Researcher: The target is a gamma-glutamylcyclotransferase family protein from a Leptospiraceae bacterium, or possibly one domain of it.

Its sequence is: MQRVFVYGTLKRGFRLHHNMREARFLGTGFVDGFAMYRVEWYPAIIETQDQPGRIFGEVFEVNDDTLAILDEVEDRGILYERFTRQVQMLSGLEGTVEALLYVYLDSIEGQERIHTGRFDSPD

The starting design, a 67-residue minibinder, is: SEEEIREVVKEYAKKFNLYEDGLWRLVQDVFEGKMSLEELRKILLDHDPPPEVVDEFISKLEKLMEQ

Folding the sequences together gives this model.
């Protein structure tokens, strides 16, 4: 079992959440040190020291099969790569927890920054 | 004052079923101009609280921040 922090279309009520149907919801939280951008219908985050932001999202517990599905959906190694980061919990689990998150590998040049770090386009 | 705001955060964190330290960090973002009160409202509503309780909290913060 692994913990995954999702901040975009995999969140509850969002376009791709069906890929999480076997995942267990553990709570809400945020990660610091990233900037969020809009890429068409989905968000992308990059780690940055230049005006870093706070990214809001959800933490799930996933098995190996679900993690493999997420890696495929995120085109791991090409479009995104996953890393372990500390998540400050707002609800559910207490304190800070380690979780995997997907960080964008492609260019964000010309993309609109989502300064709030909160993705709210469920469709 | 910061002390007054901290007490409001402590009270409302219980009402929202959120951890006090987490909510405090969000309120500090508002105080520092990194987040608007409207964006804070949206984040709180993501947790399905009673909307009138959110409105009470935002109103109290707004009054305290005017000074």
């Amino acid at each position: 079992m692994q913990r995954v922090f999702v901040y975009g279309t995999l969140k509850r009520g969002f376009r791709l959440h069906h890929n999480m149907r076997e995942a267990r919801f553990l709570g809400t939280g945020f990660v610091d040190g990233f900037a969020m951008y809009r890429v068409e219908w989905y968000p992308a985050i990059i780690e940055t020291q230049d005006q870093p932001g706070r990214i809001f999202g959800e933490v799930f517990e996933v098995n190996d099969d679900t993690l493999a599905i997420l890696d495929e959906v995120e085109d791991r190694g090409i479009l995104y790569e996953r890393f372990t980061r500390q998540v400050q919990m707002l609800s559910g689990l207490e304190g800070t927890v380690e979780a995997l998150l997907y960080v964008y590998l492609d260019s964000i040049e010309g993309q609109e920054r989502i300064h709030t770090g909160r993705f709210d386009s469920p469709d | 004052s910061e002390e007054e705001i901290r007490e409001v955060v402590k009270e409302y964190a219980k009402k929202f079923n959120l951890y006090e330290d987490g909510l405090w960090r969000l309120v500090q973002d508002v105080f520092e101009g990194k987040m608007s009160l409207e964006e804070l409202r949206k984040i709180l509503l993501d947790h399905d609280p009673p909307p009138e309780v959110v409105d009470e909290f935002i109103s109290k913060l707004e009054k305290l921040m005017e000074q």

Where does it sit?

Modeller: Against target strands carrying T28, F30, R54, F56 and Q88 through S91, with loop residues T116 and R118 nearby. The structures and binding effects are all model predictions, so experiments could tell a different story.

Researcher: The first mutant changes Y to S at position 19. In a binder loop, Y19 lies along target L90 through E94, hydrogen bonding to the backbones of L90 and G92. What happens?

Modeller: Predicted binding is improved, and this becomes the working design. S19 keeps the backbone pairing and packing with L90, and gains hydrogen bonds to target E94 and the M89 backbone. A small polar side chain may let the loop settle against the strand.

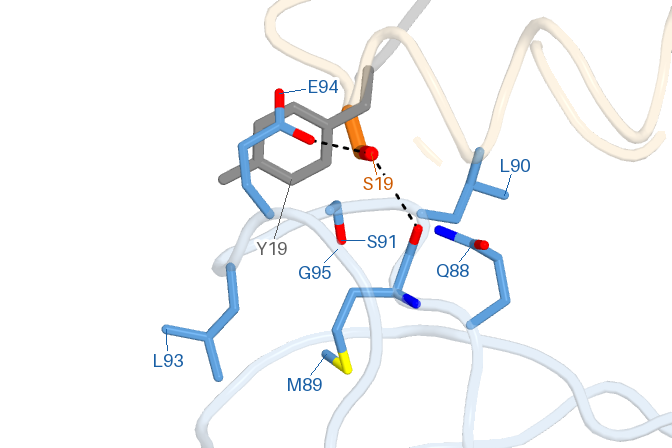
Y to S at position 19 near target M89, L90 and E94, with the old side chain gray, the new one orange and target residues blue. Each close-up shows one of several predicted models, with close polar atoms joined by dashes; the description keeps to bonds found in a majority of the models.

Researcher: What about R to L at position 25, in binder helix 2? R25 rests on target F30, hydrogen bonds to Q88 and forms a salt bridge with D32, close to the positive R54.

Modeller: Predicted affinity rises, so L25 is carried forward. It gives up the salt bridge and the Q88 hydrogen bond, but still contacts F30 and Q88 and keeps a backbone hydrogen bond with R54. Leucine probably suits the aromatic surface while removing charge repulsion.

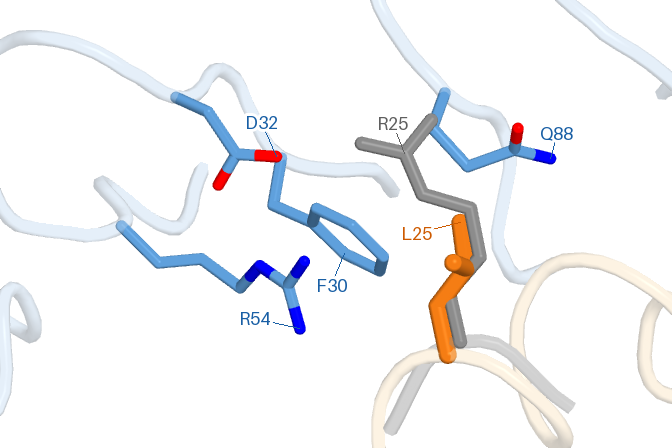
R to L at position 25, beside target F30, D32, R54 and Q88.

Researcher: Take L to V at position 26 together with H to S at position 47. Binder L26 touches target F30, F56 and L90, while H47, in helix 3, touches T28 and L90 and hydrogen bonds to T28.

Modeller: This mutant is expected to be a weaker binder and is set aside. V26 still meets both phenylalanines and S47 keeps the hydrogen bond, but neither reaches L90. Lost packing could explain it, though neither substitution can be singled out.

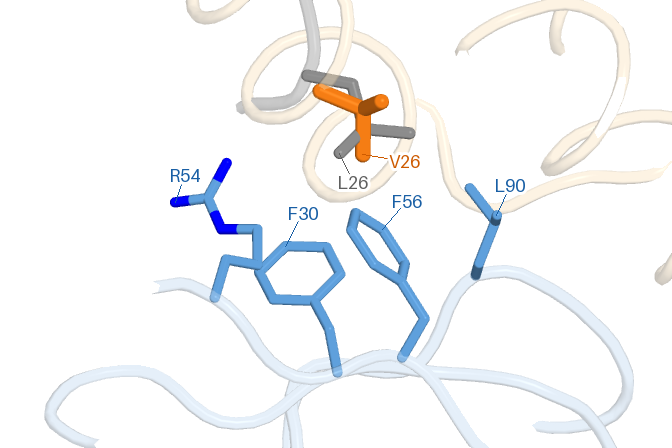
L to V at position 26, with target F30, F56 and L90.

Researcher: And D to Q at position 21, where the binder only grazes target Q88?

Modeller: Predicted binding is essentially unchanged, so D21 stays. Glutamine is just as peripheral, which may be why removing the charge matters little.

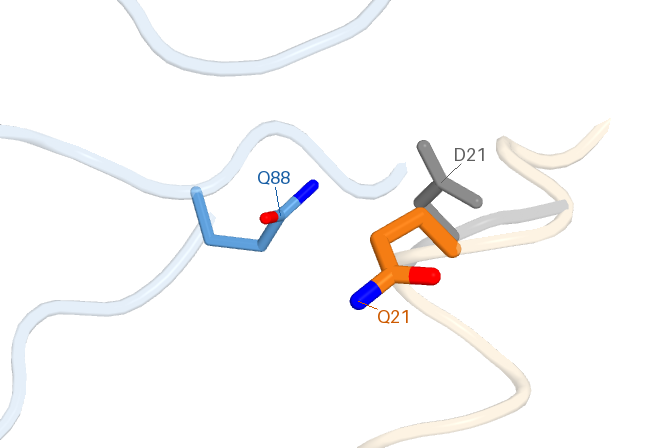
D to Q at position 21, near target Q88.

Researcher: In binder helix 3, E39 leans on target T116. How does E to D at position 39 fare?

Modeller: It is predicted to be harmless, with no clear gain, and the working design keeps E39. The shorter acid trades T116 for a salt bridge with target R118, apparently an even exchange.

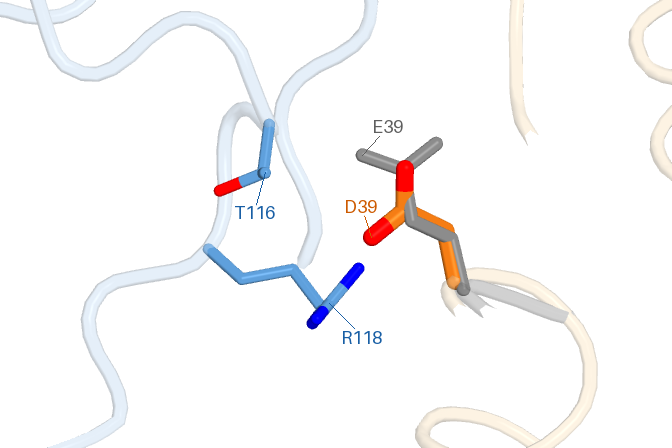
D in place of E at position 39, beside target T116 and R118.

Researcher: Binder D29, in helix 2, forms a salt bridge with target R54. What does D to S at position 29 do?

Modeller: Predicted affinity falls sharply, and D29 is retained. The mutant has no reliable placement on the target, so its contacts cannot be read. Serine lacks the negative charge, which suggests the salt bridge helps anchor the helix.

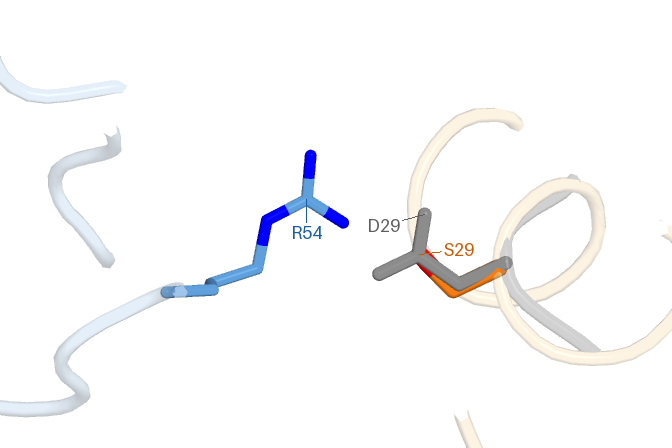
D to S at position 29, overlaid on the working design's pose near target R54.

Researcher: Consider K to Q at position 42, a binder residue that just brushes target R118.

Modeller: Predicted affinity holds about level, and K42 remains. Glutamine also scarcely meets R118, so there seems little to gain or lose.

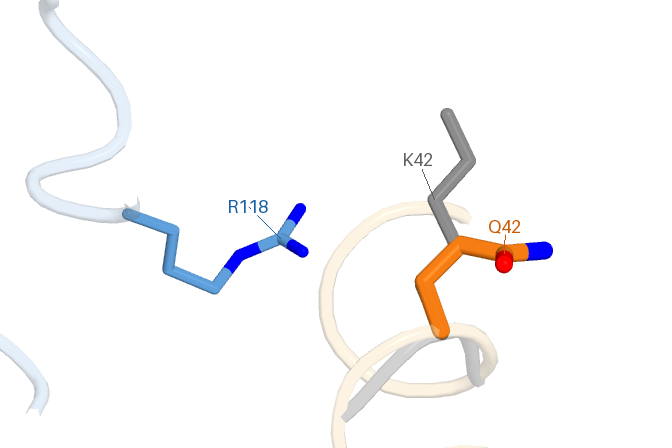
K to Q at position 42, near target R118.

Researcher: What of E to Y at position 39, replacing the acid that rests on target T116?

Modeller: That is predicted to be very harmful, and it is dropped. The complex cannot be modelled with confidence. Since aspartate is tolerated, the ring's bulk or the missing negative charge near R118 may be responsible.

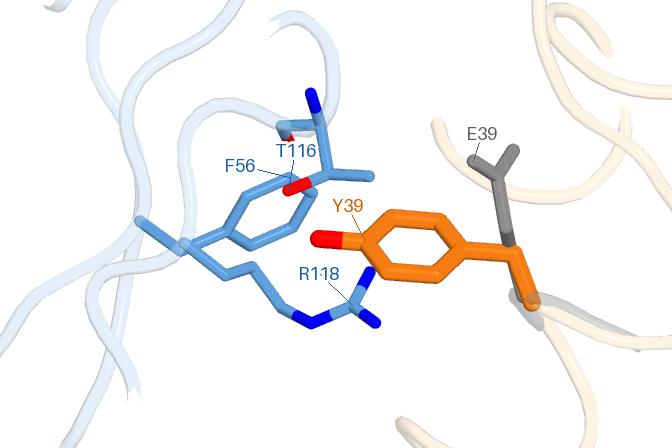
E to Y at position 39, superimposed on the working design's pose beside target F56, T116 and R118.

Researcher: Suppose L to V at position 26 comes with E to D at position 39. The leucine contacts target F30, F56 and L90, and the glutamate T116.

Modeller: The pair is expected to give a stronger binder, and both enter the working design. V26 sits on F30 and F56, and D39 on T116. Binder M35 now meets F56 and K42 meets R118, though S19 loses its bond to E94. As D39 alone is neutral, valine may help the helices seat, by itself or with D39. That also casts suspicion on S47 in the earlier pair.

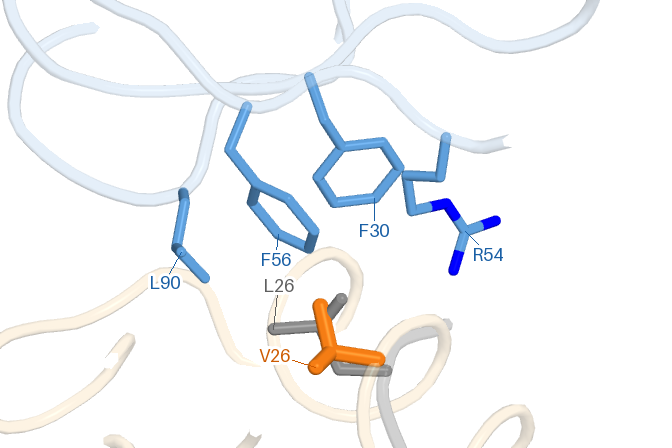
L to V at position 26, facing target F30, R54, F56 and L90.

Researcher: Back in the binder loop, L18 lies against target L90. How about L to H at position 18?

Modeller: Predicted binding is greatly reduced, so L18 stays. Histidine still touches L90 and also reaches S91, but its polar ring is probably a poor substitute in a leucine-to-leucine contact.

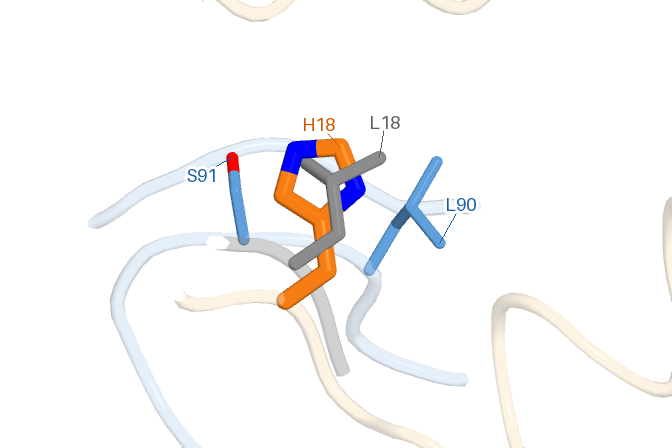
L to H at position 18, beside target L90 and S91.

Researcher: Now M to I at position 35 with H to W at position 47. Binder M35, in a loop, touches target F56, and H47 has its T28 hydrogen bond and its packing with T28 and L90.

Modeller: This is expected to be a much weaker binder, and neither is kept. I35 contacts T116 instead of F56, while W47 preserves the packing without the hydrogen bond. Either loss, or tryptophan's size, could be the cause.

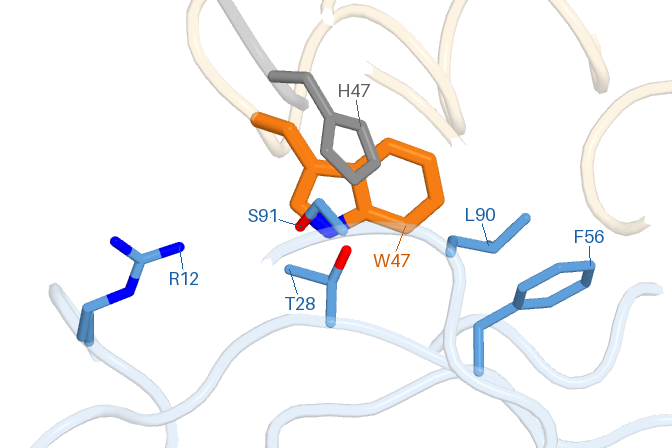
H to W at position 47, among target T28, F56, L90 and S91.

Researcher: And L to Q at position 25 with H to S at position 47? Binder L25 covers target F30 and Q88, and H47 spans T28 and L90.

Modeller: Predicted affinity falls, leaving the working design as it is. Q25 stays on F30 and hydrogen bonds to R54 and Q88, while S47 holds only the T28 hydrogen bond. The new polar contacts seemingly fail to repay the lost packing, though the two effects cannot be separated.

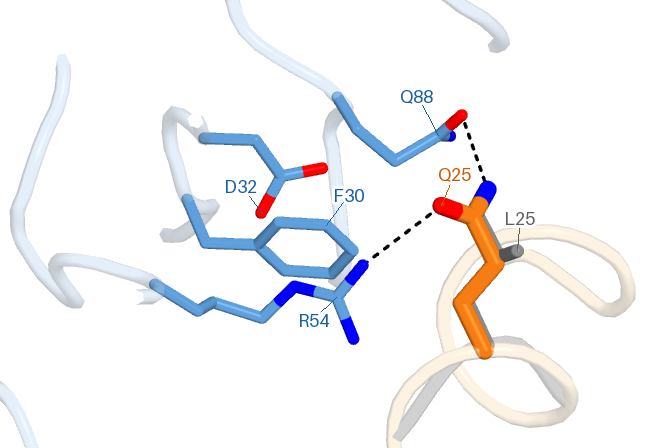
L to Q at position 25, with target F30, R54 and Q88.

Researcher: What does L to A at position 25 do alone, at that same contact with target F30 and Q88?

Modeller: It is predicted to be harmful, so L25 remains. Alanine keeps F30 and the backbone bond with R54 but falls short of Q88. This suggests leucine contributes by filling space, beyond simply being uncharged.

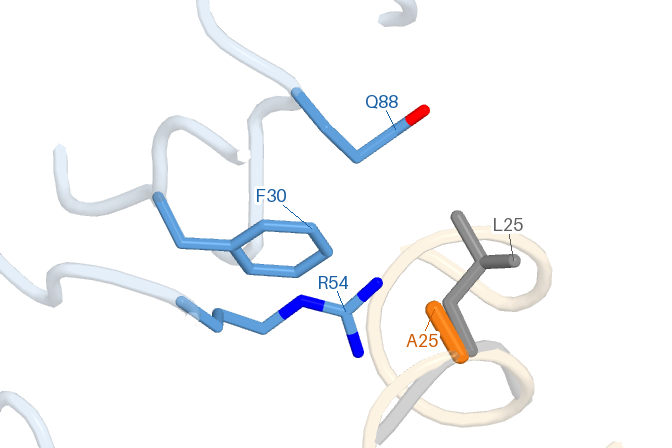
L to A at position 25, near target F30, R54 and Q88.

Researcher: Take I to E at position 43 with H to Q at position 47. Both are in binder helix 3, with I43 on target F56 and H47 on T28 and L90.

Modeller: Predicted binding is strongly reduced, and the pair is discarded. E43 gains a salt bridge with R118, and Q47 hydrogen bonds to T28 and S91 but leaves L90. Placing a charge against F56 may be costly, as may losing the histidine ring.

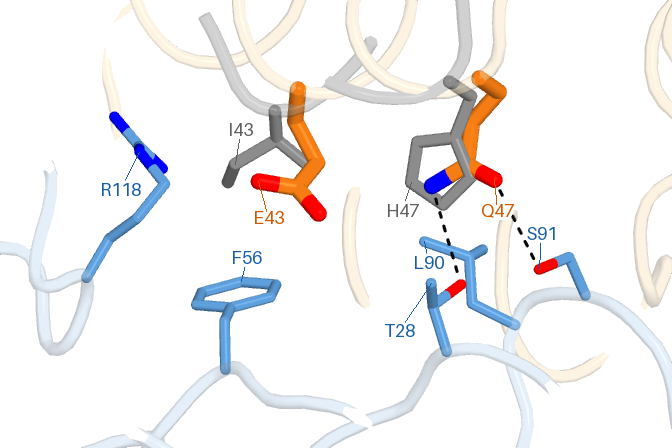
I to E at position 43 and H to Q at position 47, with target T28, F56, L90, S91 and R118.

Researcher: How about L to V at position 23 with D to E at position 29? Binder L23 hardly reaches target L90, and D29 pairs with R54.

Modeller: Predicted affinity falls steeply, so both original residues stay. E29 keeps the salt bridge and lies against R54, V23 remains marginal, and binder L18 loses L90. The longer acid might shift the helix, or valine might disturb the binder's own packing.

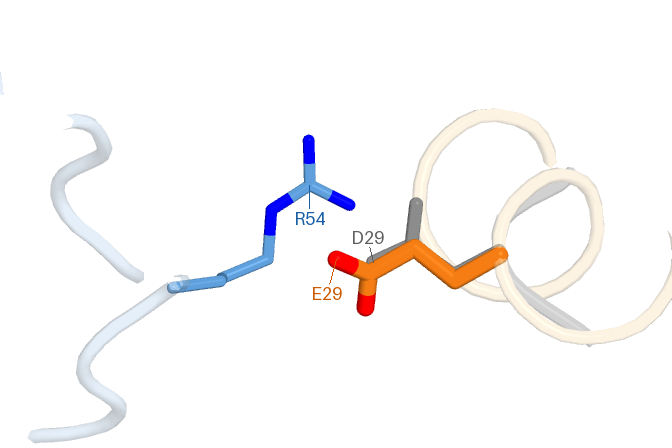
D to E at position 29, beside target R54.

Researcher: Binder K42 rests against target R118 in the present working design. What does K to Q at position 42 do here?

Modeller: Predicted binding is about the same, and K42 is left in place. Glutamine makes only glancing contact with R118, so the lysine's packing seems to add little.

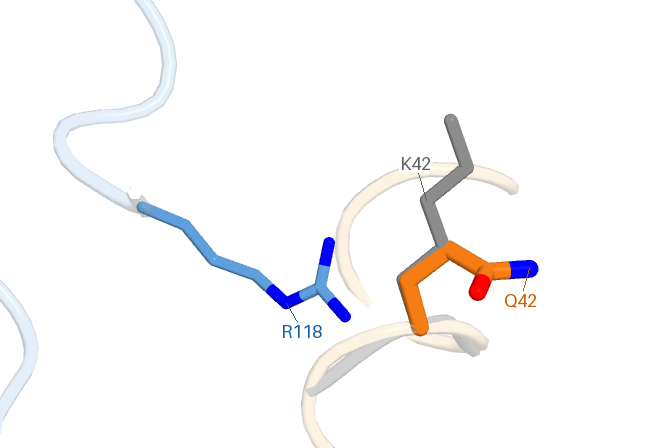
K to Q at position 42 in this working design, near target R118.

Researcher: And I to Y at position 43, where the binder meets target F56?

Modeller: The substitution is predicted to be severely harmful and is not adopted. Tyrosine reaches F56, L90 and R118, but binder H47 loses L90 and K42 loses R118. The large ring probably displaces its neighbours.

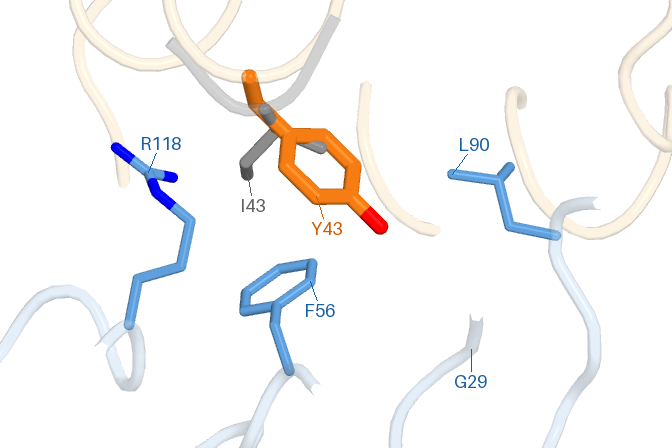
I to Y at position 43, among target F56, L90 and R118.

Researcher: What about N to H at position 17, a binder loop residue that skims target S91?

Modeller: Predicted affinity hardly moves, and N17 stays. Histidine likewise sits at the fringe, presumably too far out to matter.

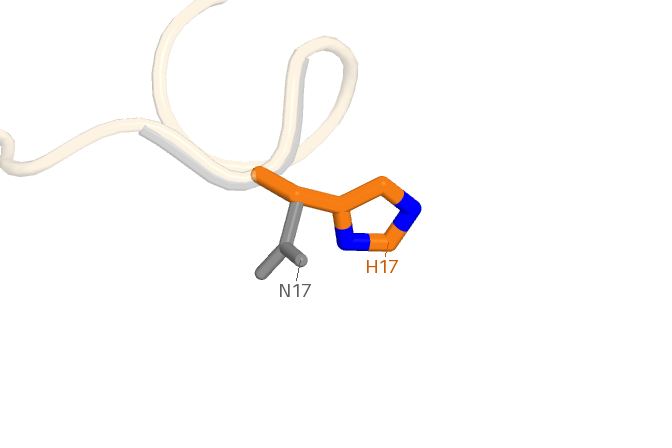
N to H at position 17, with no target residue near enough to be drawn.

Researcher: Which design is best overall?

Modeller: The one with S19, L25, V26 and D39. It is expected to be a much stronger binder than the starting design, and its interface is modelled with confidence.

Its sequence is: SEEEIREVVKEYAKKFNLSEDGLWLVVQDVFEGKMSLEDLRKILLDHDPPPEVVDEFISKLEKLMEQ

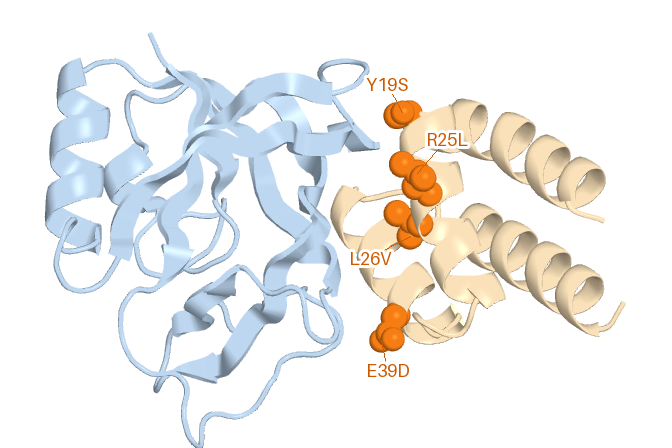
The whole final complex, with the target pale blue, the binder pale orange and side chains that differ from the start as orange spheres.

Researcher: So what does this target want from a binder?

Modeller: The predictions favor moderately sized nonpolar side chains over target F30, F56 and L90: binder L18, L25, V26 and I43, with M35 alongside. They favor a small polar residue at binder position 19, whose backbone pairs with target L90, and acids around the edge: D29 facing target R54, D46 facing R118 and D39 by T116. Binder H47 both hydrogen bonds and packs at target T28, and seems worth keeping, although it is only ever replaced alongside another substitution. Binder positions 17, 21 and 42 tolerate the polar replacements tried.

The predictions argue against tyrosine at binder positions 39 and 43, histidine at 18, arginine or alanine at 25, and removing the charge at 29. Extra hydrogen bonds or salt bridges do not appear to compensate for disturbing the nonpolar center.